Interviewer: The target is a Kazal-like domain-containing protein from Characiphysae.

Target sequence: MAAAGTGADSSTTPRKAKCENFPDDMCTREYVPLCGSDGLTHSNECILCSDIRKKQQDIMVVKEGECVST

Starting nanobody, numbered sequentially like the target: QVQLQESGGGLVQAGGSLRLSCAASGRTSSIKNMGWFRQAPGKEREFVATVIWSAGIAVYADFVKGRFTLSRDNAKNMVYLQMNSLKPEDTAVYYCGAIIKYFDFLKAEYYDYWGQGTQVTVSS

Predicted starting complex, target first:
């Protein structure tokens, strides 16, 4: 993997979604937003993982938090 | 059906700066991201930076460490890579790439279109 090193700084370091922890679509309503490589804000990791399964493609986390452009 | 054209490469001394440009033409409305990879002799293409087109968010490889800044002109379908504090190890052919089909932008195999590349050479 090229620059797939995670654990660097903050919301600008891309990472894979942690879907092994969320194998089904039963998600809480907790709002811990993630910005996806699809350009959408996902309400939490579980919701992102549900979308990954629905689209059958790996949506990456590009930023912790909402997709607020600066 | 998308064409990418890079420009702005050249020879620069260590510590110097270059600004690379990439213009997209053709059927550009479906581009999901557009950005840069580089390839040094004997190495695989490696991710440098990309912009998520719908959100306008720039994403960078760890080695960039704030030395490079990616920006875009949405109206012109252009991206720009401002490269500052250049080092000899930044010497490579820089390729502009675009993704239409996938959401994983770290792997070169998922890029649907590439430009022809522009050489960046950083001398000591």
């Amino acid at each position: 993997m090229a620059a797939a090193g995670t654990g660097a700084d903050s919301s600008t370091t891309p990472r894979k979604a942690k879907c092994e922890n969320f194998p089904d679509d039963m998600c809480t309503r907790e709002y811990v937003p993630l910005c996806g490589s699809d350009g959408l804000t996902h309400s939490n990791e579980c919701i992102l993982c549900s979308d990954i399964r629905k689209k059958q493609q790996d949506i990456m986390v590009v930023k912790e938090g909402e997709c607020v452009s600066t | 059906q998308v064409q990418l054209q890079e420009s702005g490469g050249g020879l620069v001394q260590a510590g110097g700066s270059l600004r690379l440009s990439c213009a997209a033409s053709g059927r550009t409305s479906s581009i999901k991201n557009m950005g840069w990879f580089r390839q040094a002799p004997g190495k695989e293409r490696e991710f440098v930076a990309t912009v998520i087109w719908s959100a306008g968010i720039a994403v960078y490889a760890d080695f960039v460490k704030g030395r490079f800044t990616l920006s875009r002109d949405n109206a012109k379908n252009m991206v720009y890579l401002q490269m500052n504090s250049l080092k000899p190890e930044d010497t490579a052919v820089y390729y502009c790439g675009a993704i239409i089909k996938y959401f994983d932008f770290l792997k070169a195999e998922y890029y649907d279109y590439w430009g022809q590349g522009t050489q960046v050479t950083v001398s000591s």

Designer: Every structure and outcome here is a computed prediction, not a measurement.

Interviewer: True or false: F to D at position 103 with L to I at 106, both in CDR3, costs the binder some binding.

Designer: True, predicted binding falls sharply. F103 lies against target S37, D38, Q57 and I59, and L106 against target P14 and M60. The mutant has no reliable pose. Aspartate may be repelled by target D38, but either substitution could be responsible.

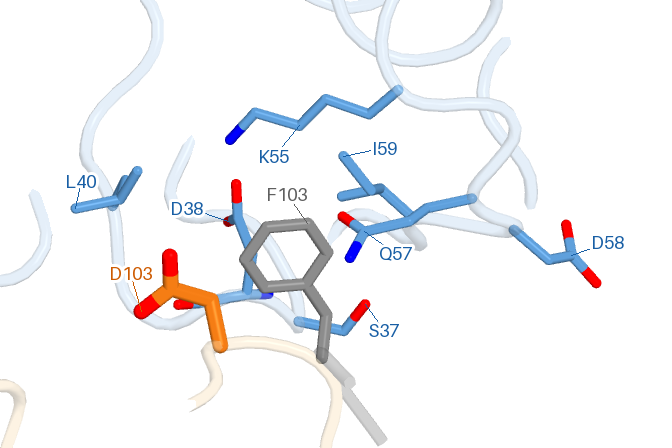
F to D at position 103 near target S37, D38 and Q57, with the old side chain gray, the new orange and target residues blue. Throughout, dashed lines are the polar contacts of just the one model drawn; a bond that most other predictions lack is treated as absent in the text.

Interviewer: How do I to L at position 57, in CDR2, and F to P at 103 alter the interaction?

Designer: They are predicted to enhance it, and this becomes the baseline. The pose shifts: binder residue 57 moves from target C67 to K63, and P103 keeps only target D38. Binder F105 gains a backbone hydrogen bond with target S37. Proline may stiffen the loop helpfully, though its contribution isn't isolated.

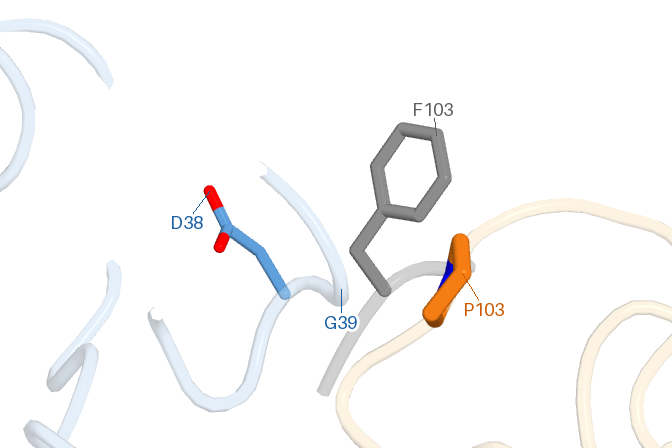
F to P at position 103 near target D38 and G39, with the old binder overlaid on the new pose.

Interviewer: Do A to K at position 58 and D to Y at 104 favour or disfavour binding?

Designer: They favour predicted binding, and both are kept. Binder residue 58 only grazes target T12 either way. D104 has little contact, whereas Y104 rests against target D38, Q57 and I59, plausibly adding surface while removing a negative charge from an acidic neighbourhood. Binder A55 and Y110 also gain hydrogen bonds, to target S69 and Q57 respectively.

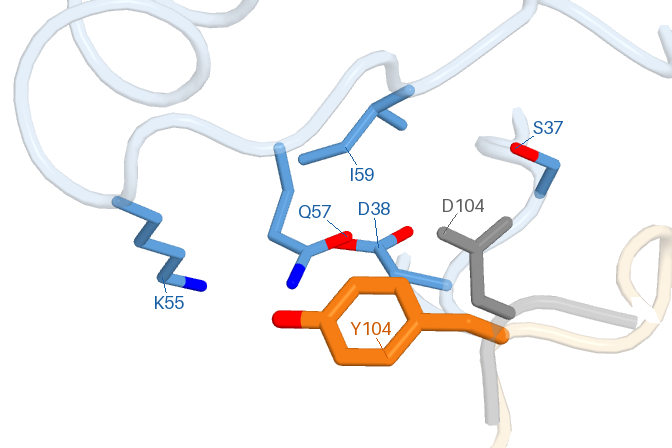
D to Y at position 104 near target D38, Q57 and I59.

Interviewer: Is Y to N at position 104 with L to W at 106 an improvement over the baseline?

Designer: No, it's a large predicted step backward, without a dependable pose. Asparagine gives up the ring, and tryptophan may be too bulky where L106 meets target M1, P14, S37 and M60.

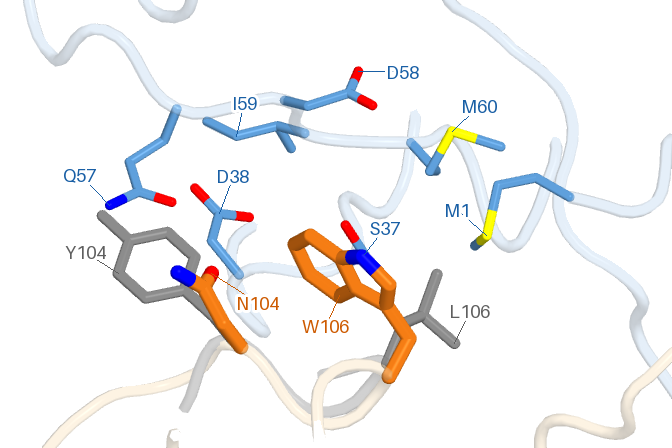
L to W at position 106 and Y to N at 104, overlaid on the baseline pose near target M1, Q57 and M60.

Interviewer: After V to F at position 59 and Y to S at 104, does binding go down?

Designer: Yes, steeply in the prediction, and no pose is trustworthy. Binder V59 sits against target P14 and V62, where phenylalanine may crowd, while serine is probably too short to cover the tyrosine's patch.

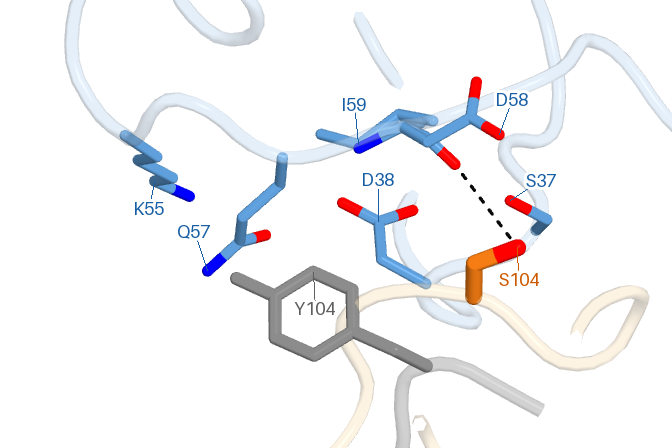
Y to S at position 104 near target D38, Q57 and I59.

Interviewer: True or false: V to Y at position 59 with P to N at 103 weakens binding.

Designer: True, the predicted loss is large and the placement uncertain. Another ring replaces the compact valine, and asparagine loosens the backbone where proline touches target D38. Either could disturb the fit.

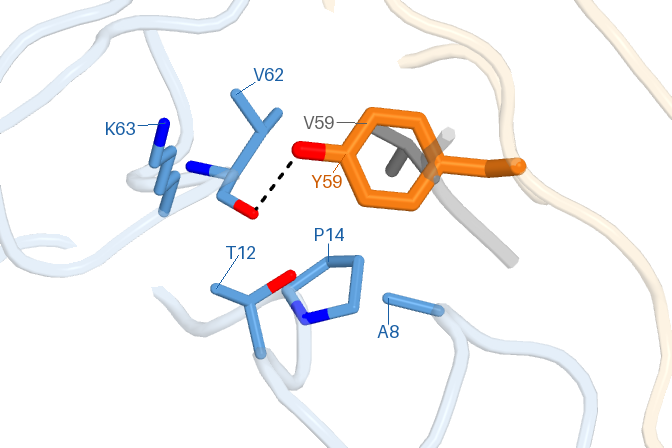
V to Y at position 59 near target P14 and V62.

Interviewer: What do K to E at position 58 and Y to H at 104 do to the interaction?

Designer: They greatly diminish it in the model. E58 makes no lasting contact. H104 still touches target Q57 and hydrogen-bonds to the target's D58 backbone, but loses D38 and I59. The hydrogen bonds from binder A55 and Y110 also vanish. The new bond apparently cannot offset these losses.

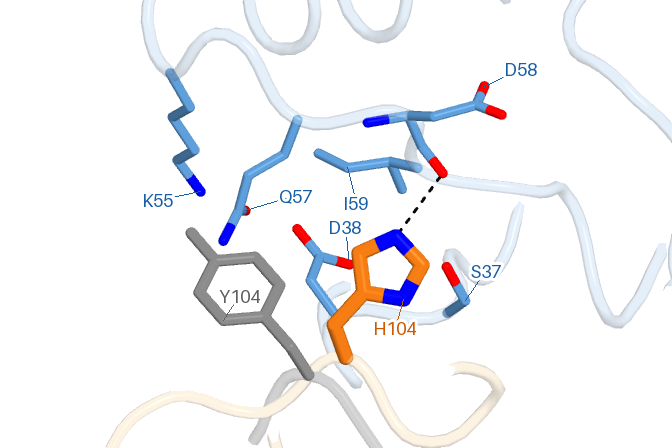
Y to H at position 104 near target Q57, D58 and I59.

Interviewer: Does Y to N at position 104 with L to Q at 106 help or hinder binding?

Designer: It hinders predicted binding severely, leaving no credible pose. Besides the lost ring, a polar amide replaces leucine beside target P14 and M60, which probably suits those nonpolar residues poorly.

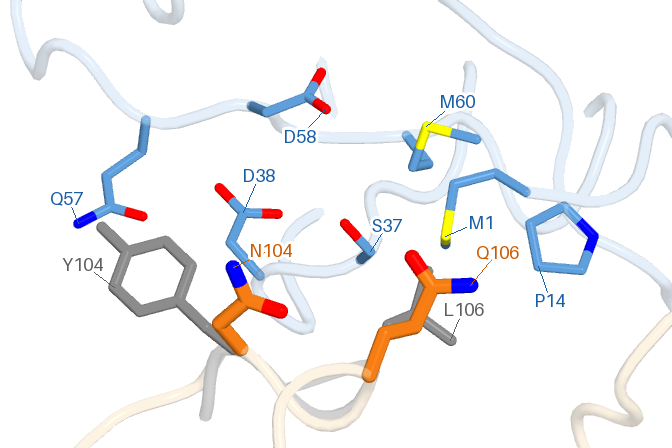
L to Q at position 106 and Y to N at 104, overlaid on the baseline pose near target P14, Q57 and M60.

Interviewer: Does A to M at position 55 with V to H at 59 beat the baseline?

Designer: No, it's predicted to be far worse, with no settled pose. Binder A55 bonds to target S69 through its backbone, so methionine may just add bulk. Histidine brings a polar ring to valine's nonpolar contact.

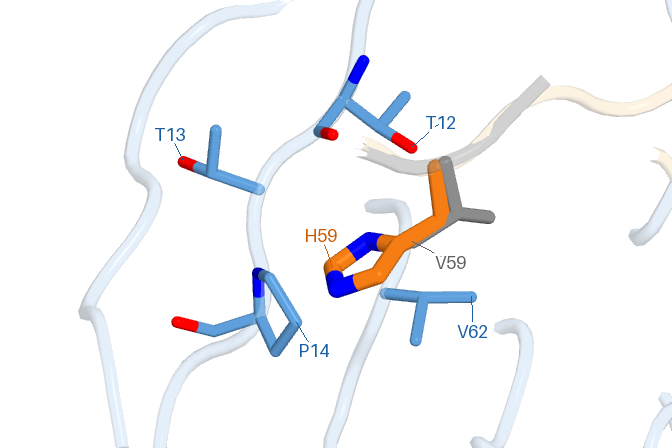
V to H at position 59, overlaid on the baseline pose near target P14 and V62.

Interviewer: With F to K at position 105 and Y to H at 110, does binding drop?

Designer: Yes, predicted binding drops heavily. F105 touches target S37, G39 and V62. K105 meets target D38 instead and loses the backbone bond to S37, while H110 lets go of target Q57. The pose shifts, taking CDR2 toward target S10 and S11. An opposite charge beside D38 doesn't rescue the mutant.

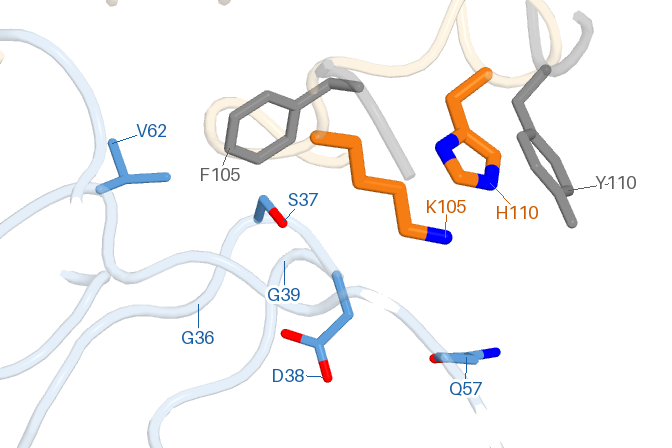
F to K at position 105 and Y to H at 110 near target S37, D38 and Q57.

Interviewer: True or false: G to A at position 56 with F to Y at 105 costs binding.

Designer: True, a great deal by prediction, and the pose becomes unreliable. Binder G56 only brushes target S69, but its flexibility may serve the loop. Alternatively, tyrosine's hydroxyl may not fit near target V62.

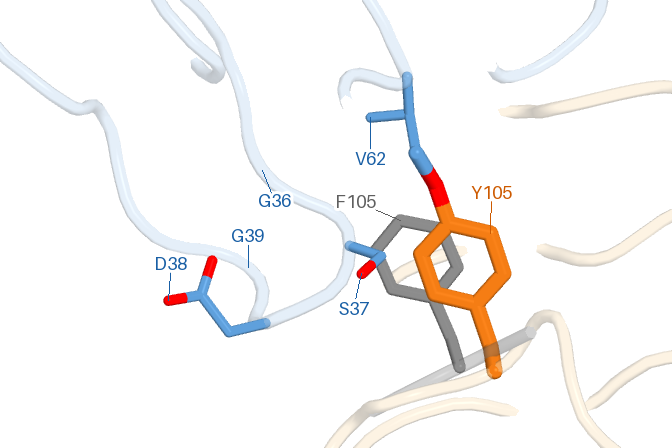
F to Y at position 105 near target S37, G39 and V62.

Interviewer: How do I to H at position 52 and L to Q at 106 change the interaction?

Designer: It is expected to be much weaker, with no convincing pose. Binder I52 only skims target C35, G39 and C67. Both substitutions make a hydrophobic position polar, and glutamine again removes leucine's contact surface for target P14 and M60.

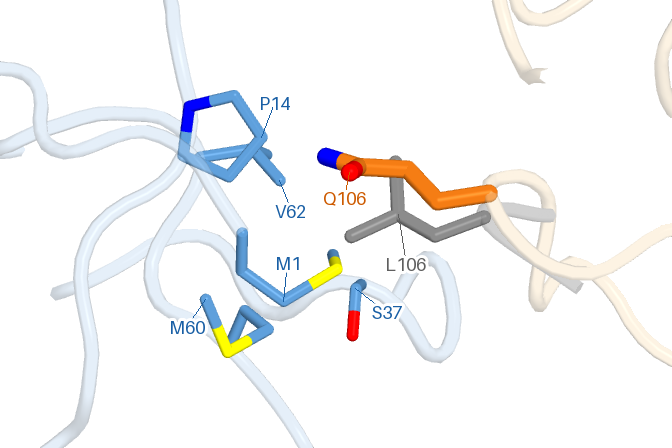
L to Q at position 106, overlaid on the baseline pose near target P14 and M60.

Interviewer: Do L to W at position 57 and L to I at 106 favour binding?

Designer: They strongly disfavour it in the prediction, and placement is uncertain. Tryptophan may overfill leucine's spot beside target K63. Isoleucine stays hydrophobic but branches nearer the backbone, so shape could matter at 106 too.

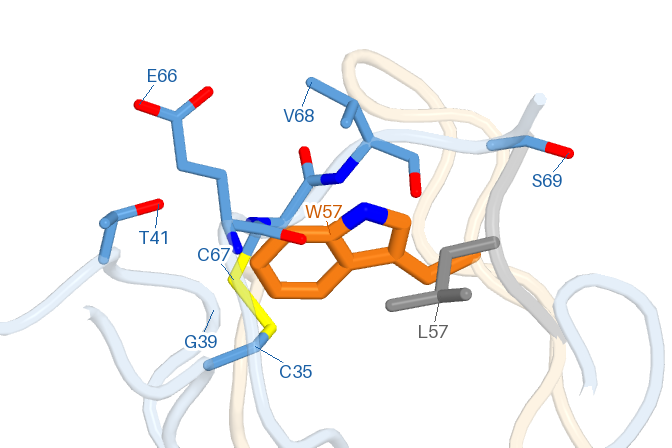
L to W at position 57, overlaid on the baseline pose near target C35, E66 and C67.

Interviewer: Is S to Y at position 54 with K to V at 58 an improvement?

Designer: Yes, a predicted improvement, and the new baseline. S54 has no stable contact, but Y54 hydrogen-bonds to the target's G39 backbone and leans on its V68. Binder A55 trades its bond with target S69 for contact with C67 and V68. V58 stays clear of the target, so tyrosine's reach is the likelier explanation.

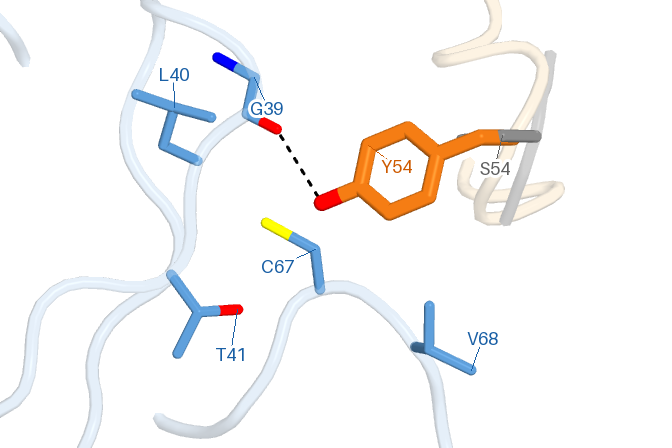
S to Y at position 54 near target G39 and V68.

Interviewer: After Y to Q at position 54 and F to M at 105, does binding decline?

Designer: Yes, computed binding declines sharply. Q54 loses tyrosine's contacts, and M105 leaves target S37 and V62 for D38 and G39. CDR2 again slides toward target S10 and S11, as it does with K105, suggesting that phenylalanine helps hold the pose.

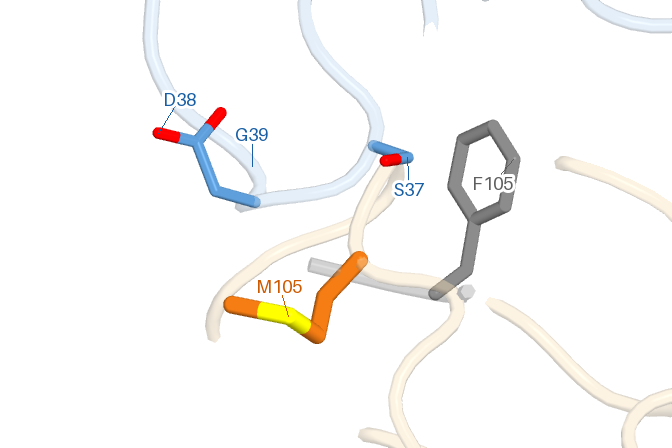
F to M at position 105 near target S37, D38 and G39, with the old binder overlaid on the new pose.

Interviewer: True or false: I to L at position 100 with Y to N at 104 loses binding.

Designer: True, predicted binding is lower. Binder residue 100 has no consistent contact either way. N104 hydrogen-bonds to target S37 and the D58 backbone, but the ring's contacts go, as does binder Y110's bond to target Q57. This milder loss hints that the 106 substitutions add harm in the earlier N104 mutants, although the baseline differs.

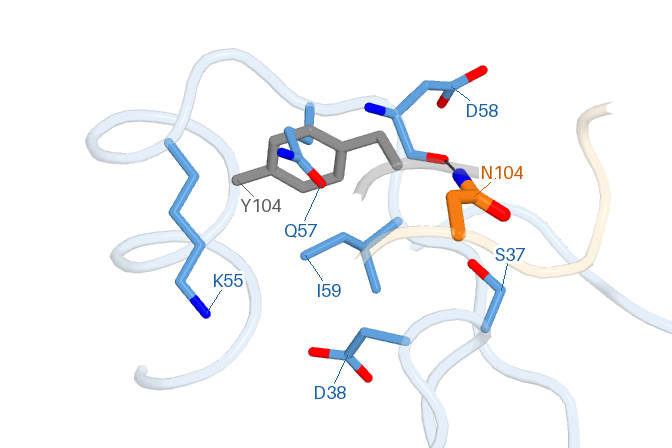
Y to N at position 104 near target S37, Q57 and D58.

Interviewer: What is the effect of I to Q at position 52 with F to Q at 105?

Designer: The modelled interaction is greatly diminished, without a reliable pose. In this baseline, I52 touches target G39, and F105 lies against target S37 and V62. Flexible amides probably replace those hydrophobic surfaces poorly.

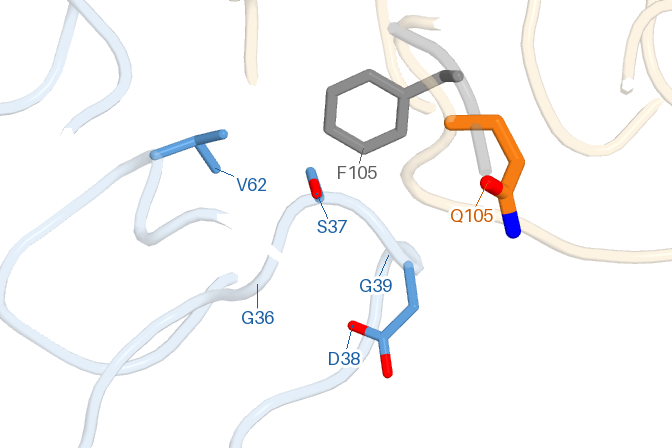
F to Q at position 105, overlaid on the baseline pose near target S37 and V62.

Interviewer: Do L to Y at position 57 and Y to P at 110 favour or disfavour binding?

Designer: They heavily disfavour predicted binding, and no pose is dependable. Tyrosine may crowd leucine's place against target C35 and K63, while proline cannot supply Y110's hydrogen bond to target Q57.

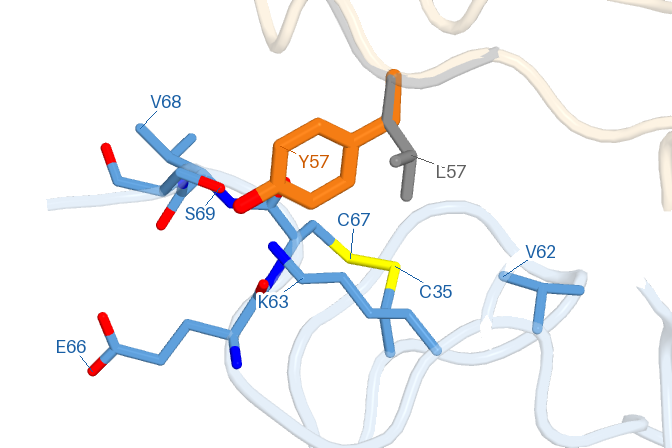
L to Y at position 57, overlaid on the baseline pose near target C35, K63 and C67.

Interviewer: Which design comes out best?

Designer: The one carrying Y54, L57, V58, P103 and Y104. It is predicted to bind far better than the start, with a confidently modelled interface.

Final sequence: QVQLQESGGGLVQAGGSLRLSCAASGRTSSIKNMGWFRQAPGKEREFVATVIWYAGLVVYADFVKGRFTLSRDNAKNMVYLQMNSLKPEDTAVYYCGAIIKYPYFLKAEYYDYWGQGTQVTVSS

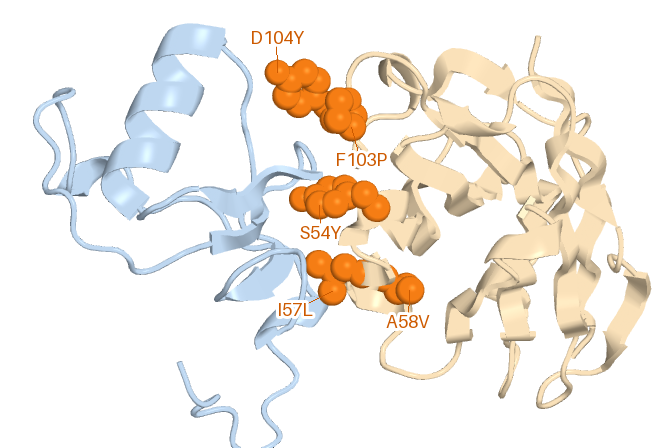
The final complex, with the target pale blue, the binder pale orange and side chains that differ from the start as orange spheres.

Interviewer: What does this target want from a binder?

Designer: In CDR3, the predictions favour proline at 103 beside target D38, and tyrosine at 104 across target D38, Q57 and I59. They favour phenylalanine at 105 against target V62, with its backbone bonded to target S37, leucine at 106 against target P14 and M60, and tyrosine at 110 bonding to target Q57.

In CDR2, they favour tyrosine at 54 reaching target G39 and V68, a small A55 against target C67 and V68, and aliphatic side chains at 52, 57 and 59.

They disfavour rings at 57 and 59, smaller polar residues at 104, and every replacement tried at 105 and 106. Since the substitutions all come in pairs, these preferences for single positions remain inferences.